Engineer: How does a nanobody grip a site made mostly of loops, where an aromatic ring and small nonpolar side chains lie among charges and backbone groups that need polar partners? The target is a CopC domain-containing protein.

Target sequence: MQVTLKYSMRAFAAAMLFAAAQLAQAHAHMTRAEPAVGAAVAAPKQVTLEFDDALEPAFSSVEVTDAAGKTVTSGKSRIDGHDKKRMSVDLETLTPGTYRVKWVAVAADGHRTERSYTFDVKH

Starting nanobody: QVQLVESGGGLVQAGGSLRLSCAASGFTVSNKNMAWYRQAPGKEREWVAAIFEDGDDTKYADSVKGRFTISRDNAKNTVYLQMNSLKPEDTAVYYCYVLIGGRYWGQGTQVTVSA

This is the structural model for those sequences.
């Protein structure tokens, strides 16, 4: 019985250390966008992105452009003070059309992920 | 071992300038994600300037944009923060930061801006 407990505690401790190491090496992946990727919506006031890992505020950002490539973001993007997995940016008043969201995400592993997607603003 | 040592802080009157230096050892500053953070008394540590590992692109907090410049000198293995048009609100401990498979901080250097 004591030998079984001893091995179980060591196996549990090793598994916890292994899991922590894997989490420290994860890349940030976007899990949700509002407006959603490819959505057609009424003119939004902001874009909000959620990720599966806490973002580095110094190295992460999001910008939105119109079909002509003109920046339509109002101010700089921000990481939420409570939920470091959430990044948002305010928008100027949008007219109907297609808009491109370009984001850069860096989490603790230091790897830079860059993606873009679009959404449409309905008439 | 990764080490960052800040210097160049001090007392300066509003409107003045300072240049902070961050001497790195245990890695080369070229092509690394590096940043300056600051922490004012009673506040959370916040980033103010970043220089990216690829292309030497830079990014600034809105509160310092147009006044602060981050740069690096690969020959001296050093990152700088040039701070111009300083304001009392810039009073803080300034920290050098590198993200290289882990997070590494310097000891900090005090900047005090008097009215």
């Amino acid at each position: 019985m004591q030998v079984t407990l001893k091995y179980s505690m060591r196996a549990f401790a090793a598994a916890m250390l292994f899991a922590a190491a894997q989490l420290a090496q994860a890349h940030a992946h976007m899990t949700r966008a509002e407006p959603a990727v490819g959505a057609a919506v009424a003119a939004p006031k902001q874009v909000t992105l959620e990720f599966d890992d806490a973002l580095e505020p110094a190295f992460s950002s999001v910008e939105v452009t119109d079909a002509a490539g003109k920046t339509v973001t109002s101010g700089k993007s921000r990481i939420d003070g409570h939920d470091k997995k959430r990044m948002s940016v305010d928008l100027e008043t949008l007219t109907p059309g297609t808009y491109r969201v370009k984001w850069v995400a860096v989490a603790a592993d230091g790897h830079r992920t860059e993606r873009s997607y679009t959404f449409d603003v309905k008439h | 071992q990764v080490q960052l040592v800040e210097s160049g802080g001090g007392l300066v009157q509003a409107g003045g300038s300072l240049r902070l230096s961050c001497a790195a050892s245990g890695f080369t500053v070229s092509n690394k994600n590096m940043a300056w953070y600051r922490q004012a008394p009673g506040k959370e540590r916040e980033w103010v300037a970043a220089i990216f590992e690829d292309g030497d692109d830079t990014k600034y907090a809105d509160s310092v944009k147009g006044r602060f410049t981050i740069s690096r000198d690969n020959a001296k293995n050093t990152v700088y923060l040039q701070m111009n048009s300083l304001k009392p609100e810039d009073t803080a401990v300034y920290y050098c930061y590198v993200l290289i498979g882990g997070r590494y901080w310097g000891q900090g250097t005090q900047v005090t801006v008097s009215a």

Analyst: All structures and binding effects here are computed predictions, not experimental findings. Numbering runs sequentially along each chain. At the start, binder residues N33, A35, A50, F52, Y97 and L99 surround target F59, while binder D54 and R103 form salt bridges with target R112 and E56, respectively. Each variant is built on and compared with the template, the best design so far.

Engineer: Do A35I in CDR1 and L99W in CDR3 reduce the binder's affinity?

Analyst: Yes, predicted affinity falls sharply. In the template, both residues touch target F59, and L99 also meets target E56, A108 and G110. The variant has no reliable bound structure. The larger side chains may crowd the interface, but neither can be blamed alone.

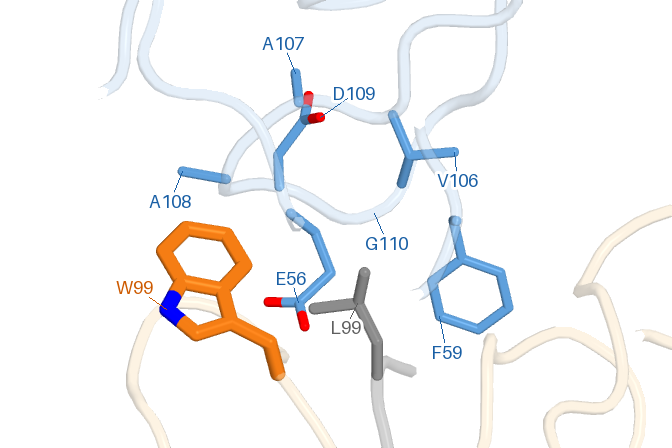
L99W near target E56, F59, A108 and G110, with the old side chain gray, the new one orange and target residues blue. Dashes in these pictures mark polar contacts in a single prediction; some don't hold up in repeat predictions, and the text doesn't count them.

Engineer: How would you rate A50T, in CDR2?

Analyst: Harmful, the predictions say. Binder A50 rests against target A58 and F59. Threonine keeps the F59 contact and hydrogen-bonds to the A58 backbone, but binder K59 loses its bonds to the backbone of target P57 and A58. The branched side chain may disturb its neighbours.

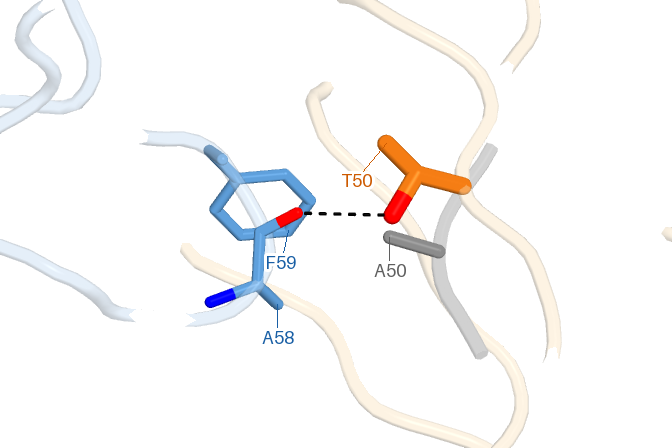
A50T beside target A58 and F59.

Engineer: Is the interaction likely to be reinforced by N33V and A35F, both in CDR1?

Analyst: No, it is predicted to be badly undermined. Both original residues touch target F59, and N33 hydrogen-bonds to the backbone of target G110. Valine's side chain cannot make that bond, and phenylalanine may not fit, though no dependable complex emerges to confirm either idea.

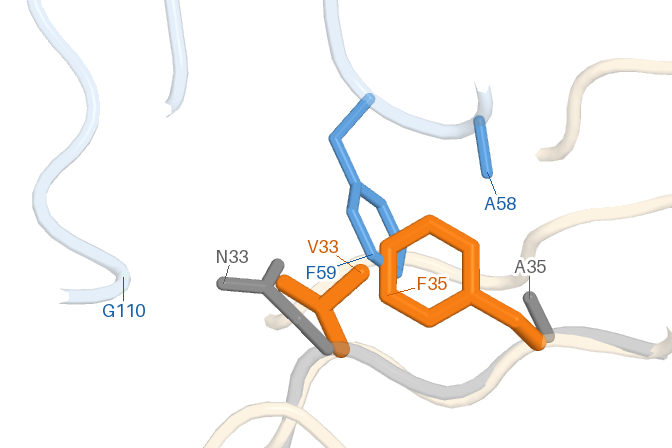
N33V and A35F laid onto the template's pose, near target A58, F59 and G110.

Engineer: Will the target be bound less tightly after G55P in CDR2 and R103K in CDR3?

Analyst: Yes, less tightly, as modelled. Lysine preserves the salt bridge to target E56, and binder position 55 makes no lasting contact either way. Around target P57 and A58, some contacts disappear and others form. Proline might strain CDR2, but the cause is unresolved.

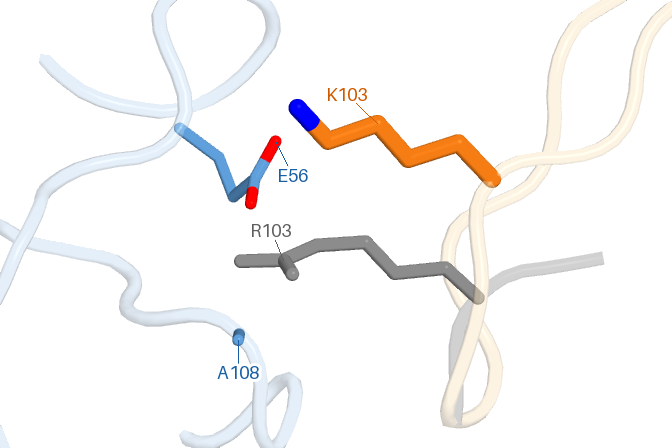
R103K near target E56 and A108.

Engineer: Does A35M in CDR1, with E53N in CDR2, favour binding or disfavour it?

Analyst: It strongly disfavours predicted binding. Binder A35 sits against target F59, whereas E53 only grazes target G110. The variant's placement is uncertain, but crowding at position 35 is again plausible.

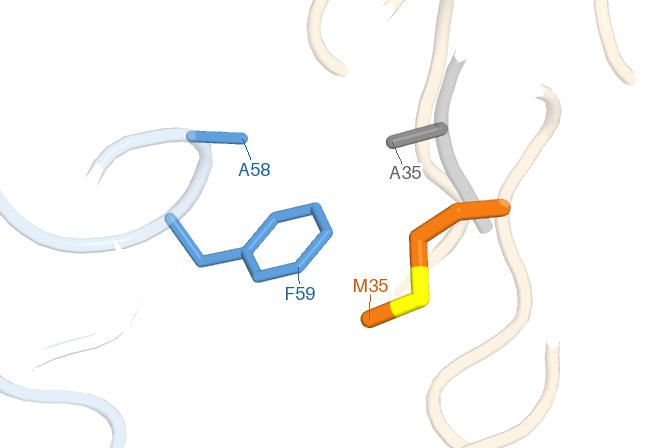
A35M beside target A58 and F59.

Engineer: Do F52W in CDR2 and Y97L in CDR3 reduce affinity?

Analyst: Yes, they reduce computed affinity. Tryptophan keeps the contacts with target F59 and R112 and adds V106. Leucine touches target E56 but gives up tyrosine's hydrogen bond to it and its packing against F59. Binder K59 also loses its bonds to the target backbone, and new bonds elsewhere apparently do not compensate.

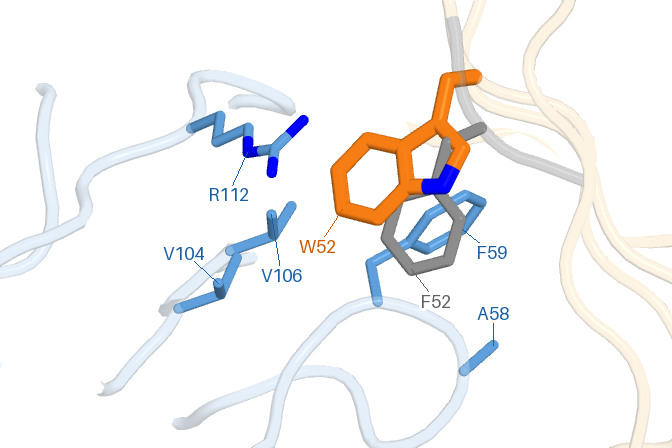
F52W among target F59, V104, V106 and R112.

Engineer: Rate R103G, in CDR3.

Analyst: Neutral, most likely, on these predictions. The salt bridge to target E56 disappears, while binder G102 gains a backbone-to-backbone hydrogen bond with target A108. Either that offsets the loss or the bridge contributes little. The template keeps R103.

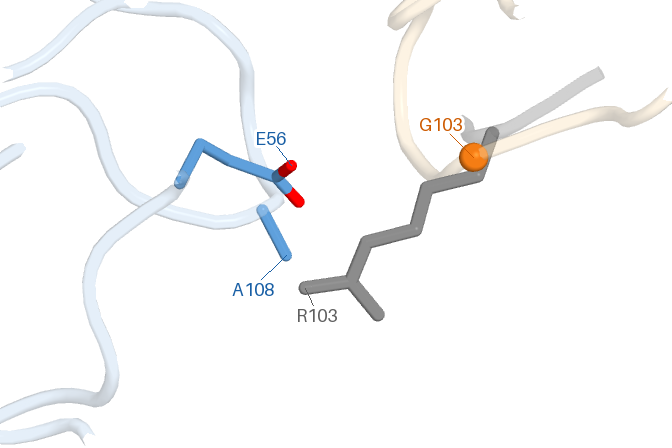
R103G near target E56 and A108.

Engineer: Are the CDR1 edits N31G and N33L likely to reinforce the interaction?

Analyst: No, they are expected to undermine it severely. Binder N31 has no stable target contact, while N33 touches target F59 and bonds to the G110 backbone. No trustworthy arrangement emerges for the variant. Leucine may fit poorly, or glycine may loosen the loop.

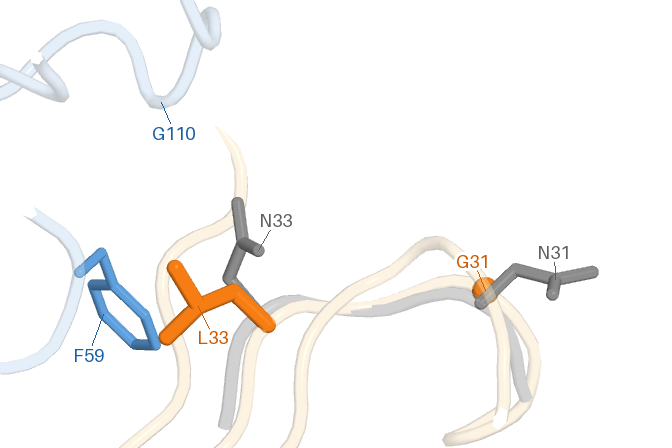
N33L and N31G laid onto the template's pose, with target F59 and G110.

Engineer: Will the target be held less tightly after A35L in CDR1 and L99S in CDR3?

Analyst: Yes, far less tightly, by prediction. Both original residues touch target F59. Leucine adds bulk at 35, while serine removes much of the nonpolar surface at 99. Either could spoil the fit, but the new contacts cannot be reliably assigned.

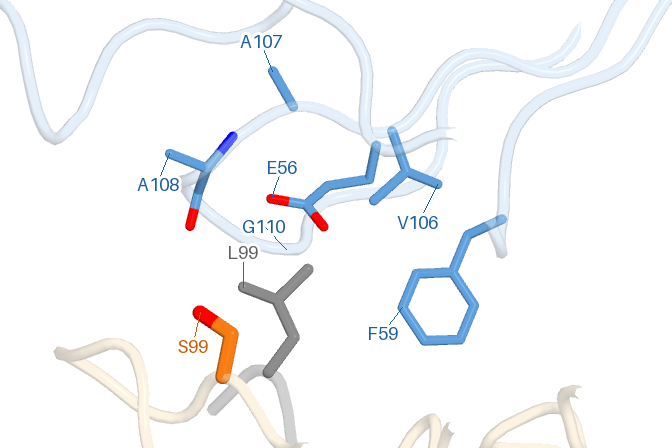
L99S laid onto the template's pose, near target E56, F59, A108 and G110.

Engineer: Do Y97V and L99M, both in CDR3, favour binding or disfavour it?

Analyst: They heavily disfavour it in the model. Binder Y97 hydrogen-bonds to target E56 and, like L99, lies against F59. Valine lacks the ring and hydroxyl, and methionine is more flexible than leucine. With no convincing complex, these remain possible explanations only.

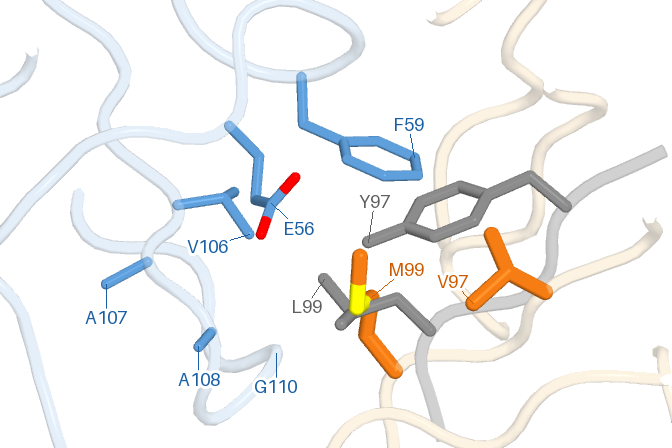
L99M and Y97V near target E56, F59, A108 and G110.

Engineer: Does F52Y, in CDR2, reduce the binder's affinity?

Analyst: No, it raises predicted affinity. The ring still lies against target F59 and R112, and the residue now reaches V104 and V106 and hydrogen-bonds to the F59 backbone. The added hydroxyl probably satisfies a backbone group without sacrificing aromatic packing. Among other shifts, binder E53 gains a hydrogen bond to target H111. This single edit earns the credit and enters the template.

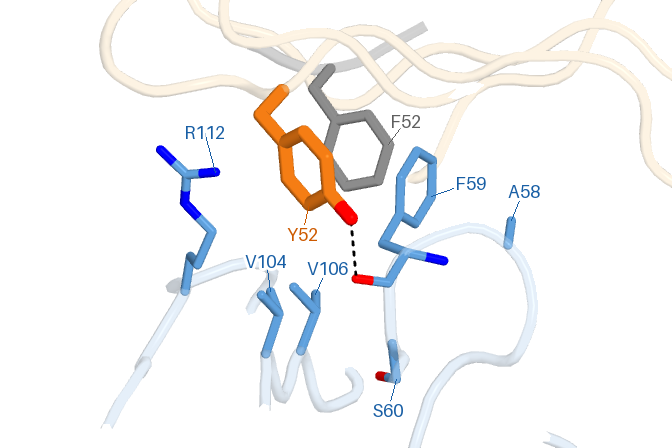
F52Y among target F59, V104, V106 and R112.

Engineer: How do you rate Y52W in CDR2 with L99I in CDR3?

Analyst: Very harmful, as computed. Tryptophan retains the bond to the target F59 backbone but loses V104 and V106, and binder E53 loses its hydrogen bond to target H111. Isoleucine touches target A108 and G110 as well as E56 and F59, which leucine meets in this template. Shape may matter more than added contact, though neither edit is isolated.

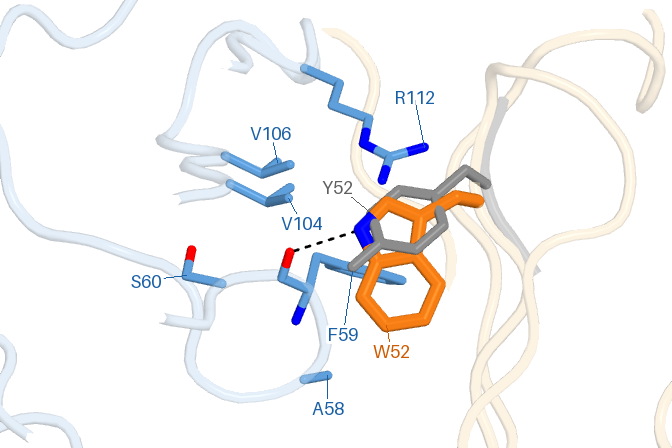
Y52W among target F59, V104, V106 and R112.

Engineer: Is the interaction likely to be reinforced by Y97M and L99I, in CDR3?

Analyst: No, the prediction has it greatly undermined. Binder Y97 here touches target A58 and F59, and methionine keeps only F59. Isoleucine again adds target A108 and G110, while binder Y52 loses target V106. Both L99I variants fare badly, hinting that branching near the backbone is unsuitable, but each carries another edit.

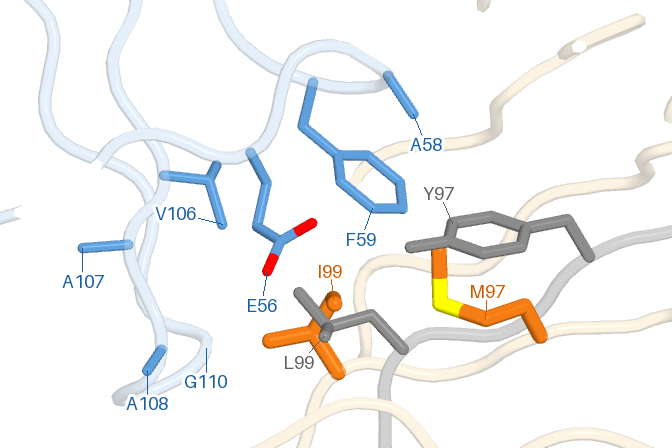
L99I and Y97M near target E56, A58, F59 and A108.

Engineer: Will the target be bound less tightly after N33A in CDR1 and D57Q in CDR2?

Analyst: No, more tightly, by prediction. Alanine gives up the hydrogen bond to target G110 but nestles against both G110 and F59. That bond is evidently dispensable here, so the earlier valine and leucine may have been too bulky. Glutamine replaces a salt bridge to target R112 with a hydrogen bond, and binder D54 loses its bridge too. Both edits join the template, their separate contributions unknown.

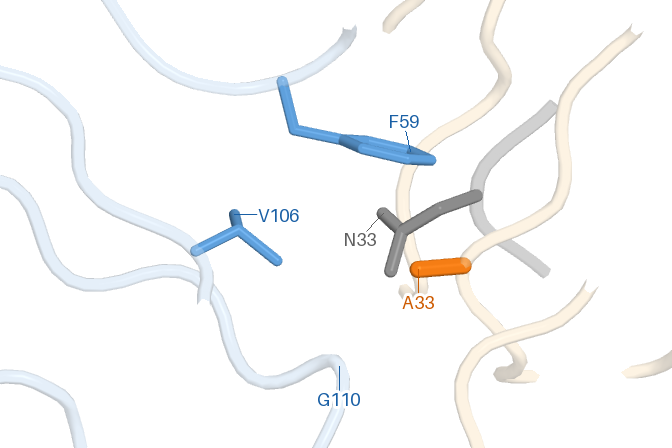
N33A near target F59, V106 and G110.

Engineer: Does E53S, in CDR2, favour binding or disfavour it?

Analyst: Neither, it seems from the model. Glutamate lies against target H111 and hydrogen-bonds to it and to the R112 backbone. Serine bonds to the target G110 backbone instead, perhaps an even exchange. The template retains E53.

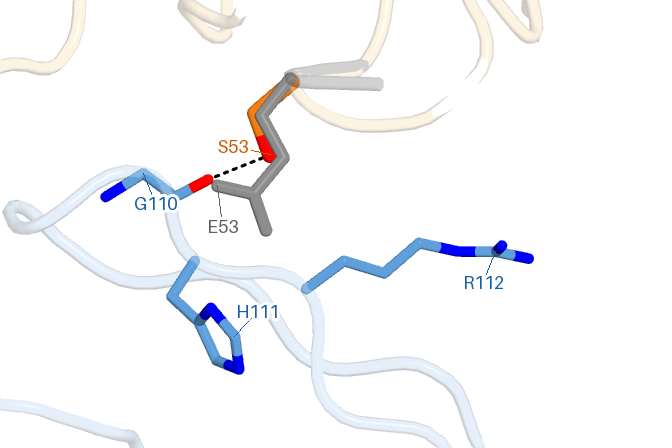
E53S beside target G110, H111 and R112.

Engineer: Do Y97K and L99F, in CDR3, reduce affinity?

Analyst: Yes, expected affinity drops steeply. Binder Y97 hydrogen-bonds to target E56, and L99 fits among target E56, F59, A108 and G110. Lysine could in principle pair with E56, yet no credible bound structure appears. Burying its charge may be costly, or phenylalanine may be too large.

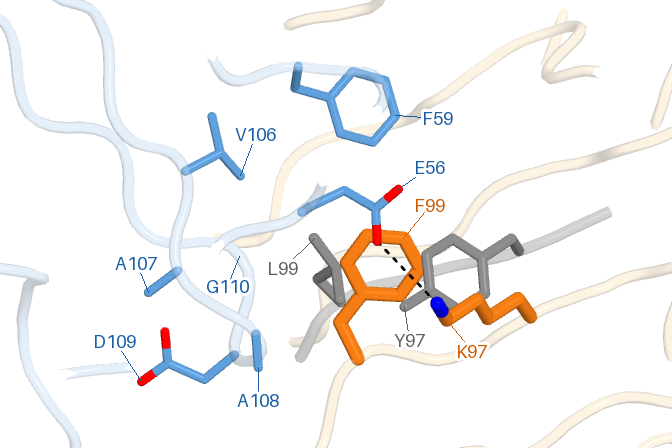
L99F and Y97K near target E56, F59, A108 and G110.

Engineer: Rate K59R in CDR2 together with I100M in CDR3.

Analyst: Beneficial, according to the prediction. Binder K59 hydrogen-bonds to the backbone of target P57 and S60. Arginine bonds to that of P57 and A58 and keeps the packing against A58. Binder position 100 only brushes target A108, before and after. Arginine's broad, flat donor group may suit this loop better, but the edits are not separated. Both enter the template.

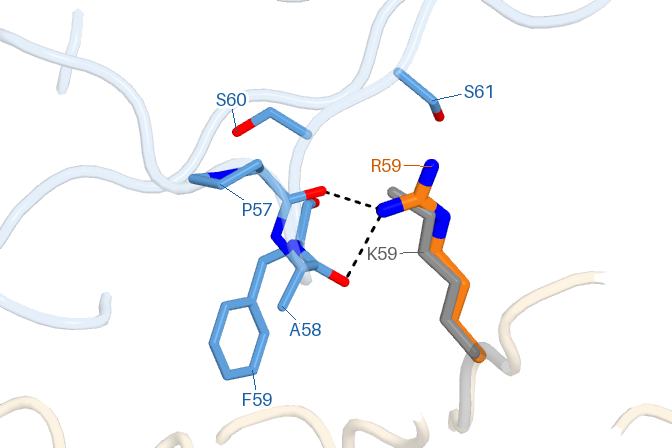
K59R beside target P57, A58, F59 and S60.

Engineer: Are S30R in CDR1 and D54N in CDR2 likely to reinforce the interaction?

Analyst: No, it is predicted to stay much as it is. Neither position holds a lasting target contact before or after. Binder Q57 loses its hydrogen bond to target R112 with little apparent cost. The template is unchanged.

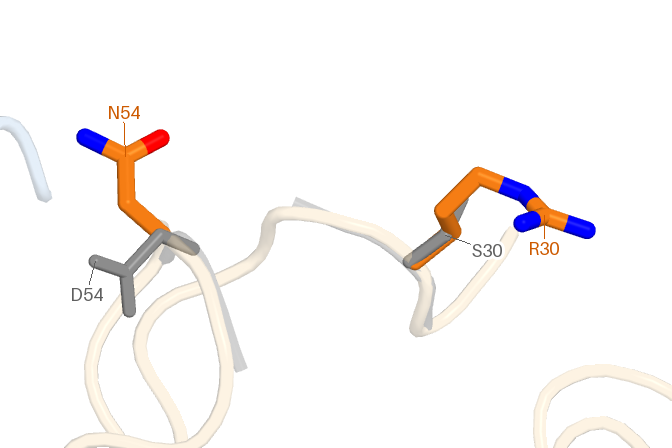
D54N and S30R, with no target residue close enough to be drawn.

Engineer: Which design is best overall?

Analyst: The one carrying N33A, F52Y, D57Q, K59R and I100M. It is predicted to bind far better than the start, with a confidently modelled interface.

Final sequence: QVQLVESGGGLVQAGGSLRLSCAASGFTVSNKAMAWYRQAPGKEREWVAAIYEDGDQTRYADSVKGRFTISRDNAKNTVYLQMNSLKPEDTAVYYCYVLMGGRYWGQGTQVTVSA

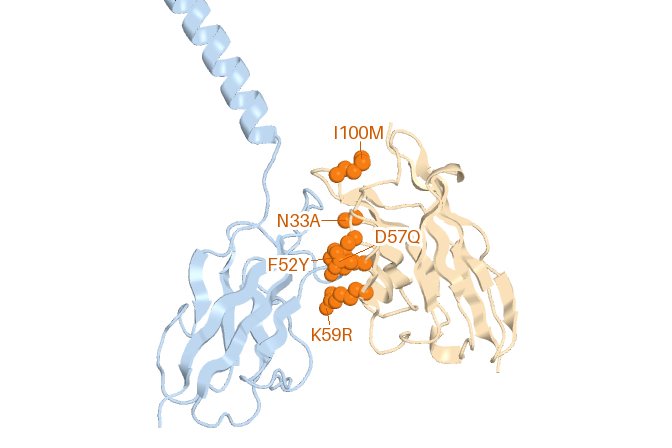
The whole final complex, with the target pale blue, the binder pale orange and side chains that differ from the start as orange spheres.

Engineer: What does this target want from a binder?

Analyst: The predictions favour a close fit around target F59: small alanines at binder positions 33, 35 and 50, leucine at 99, and tyrosine at 52 to combine packing with a backbone hydrogen bond. That tyrosine is the best-supported gain. Framework residues Y37 and W47 cover target A58, though no variant tests them.

Around this core, the favoured binder offers polar partners: R59 for the backbone of target P57 and A58, Y97 for target E56, and Q57 for target R112. Binder positions 30, 53, 54 and 103 appear more tolerant, and salt bridges can be lost without a net penalty.

The predictions argue against threonine at 50. With less certainty, because those edits come in pairs, they also argue against bulky residues at 33 or 35, tryptophan at 52, and replacing Y97 or L99.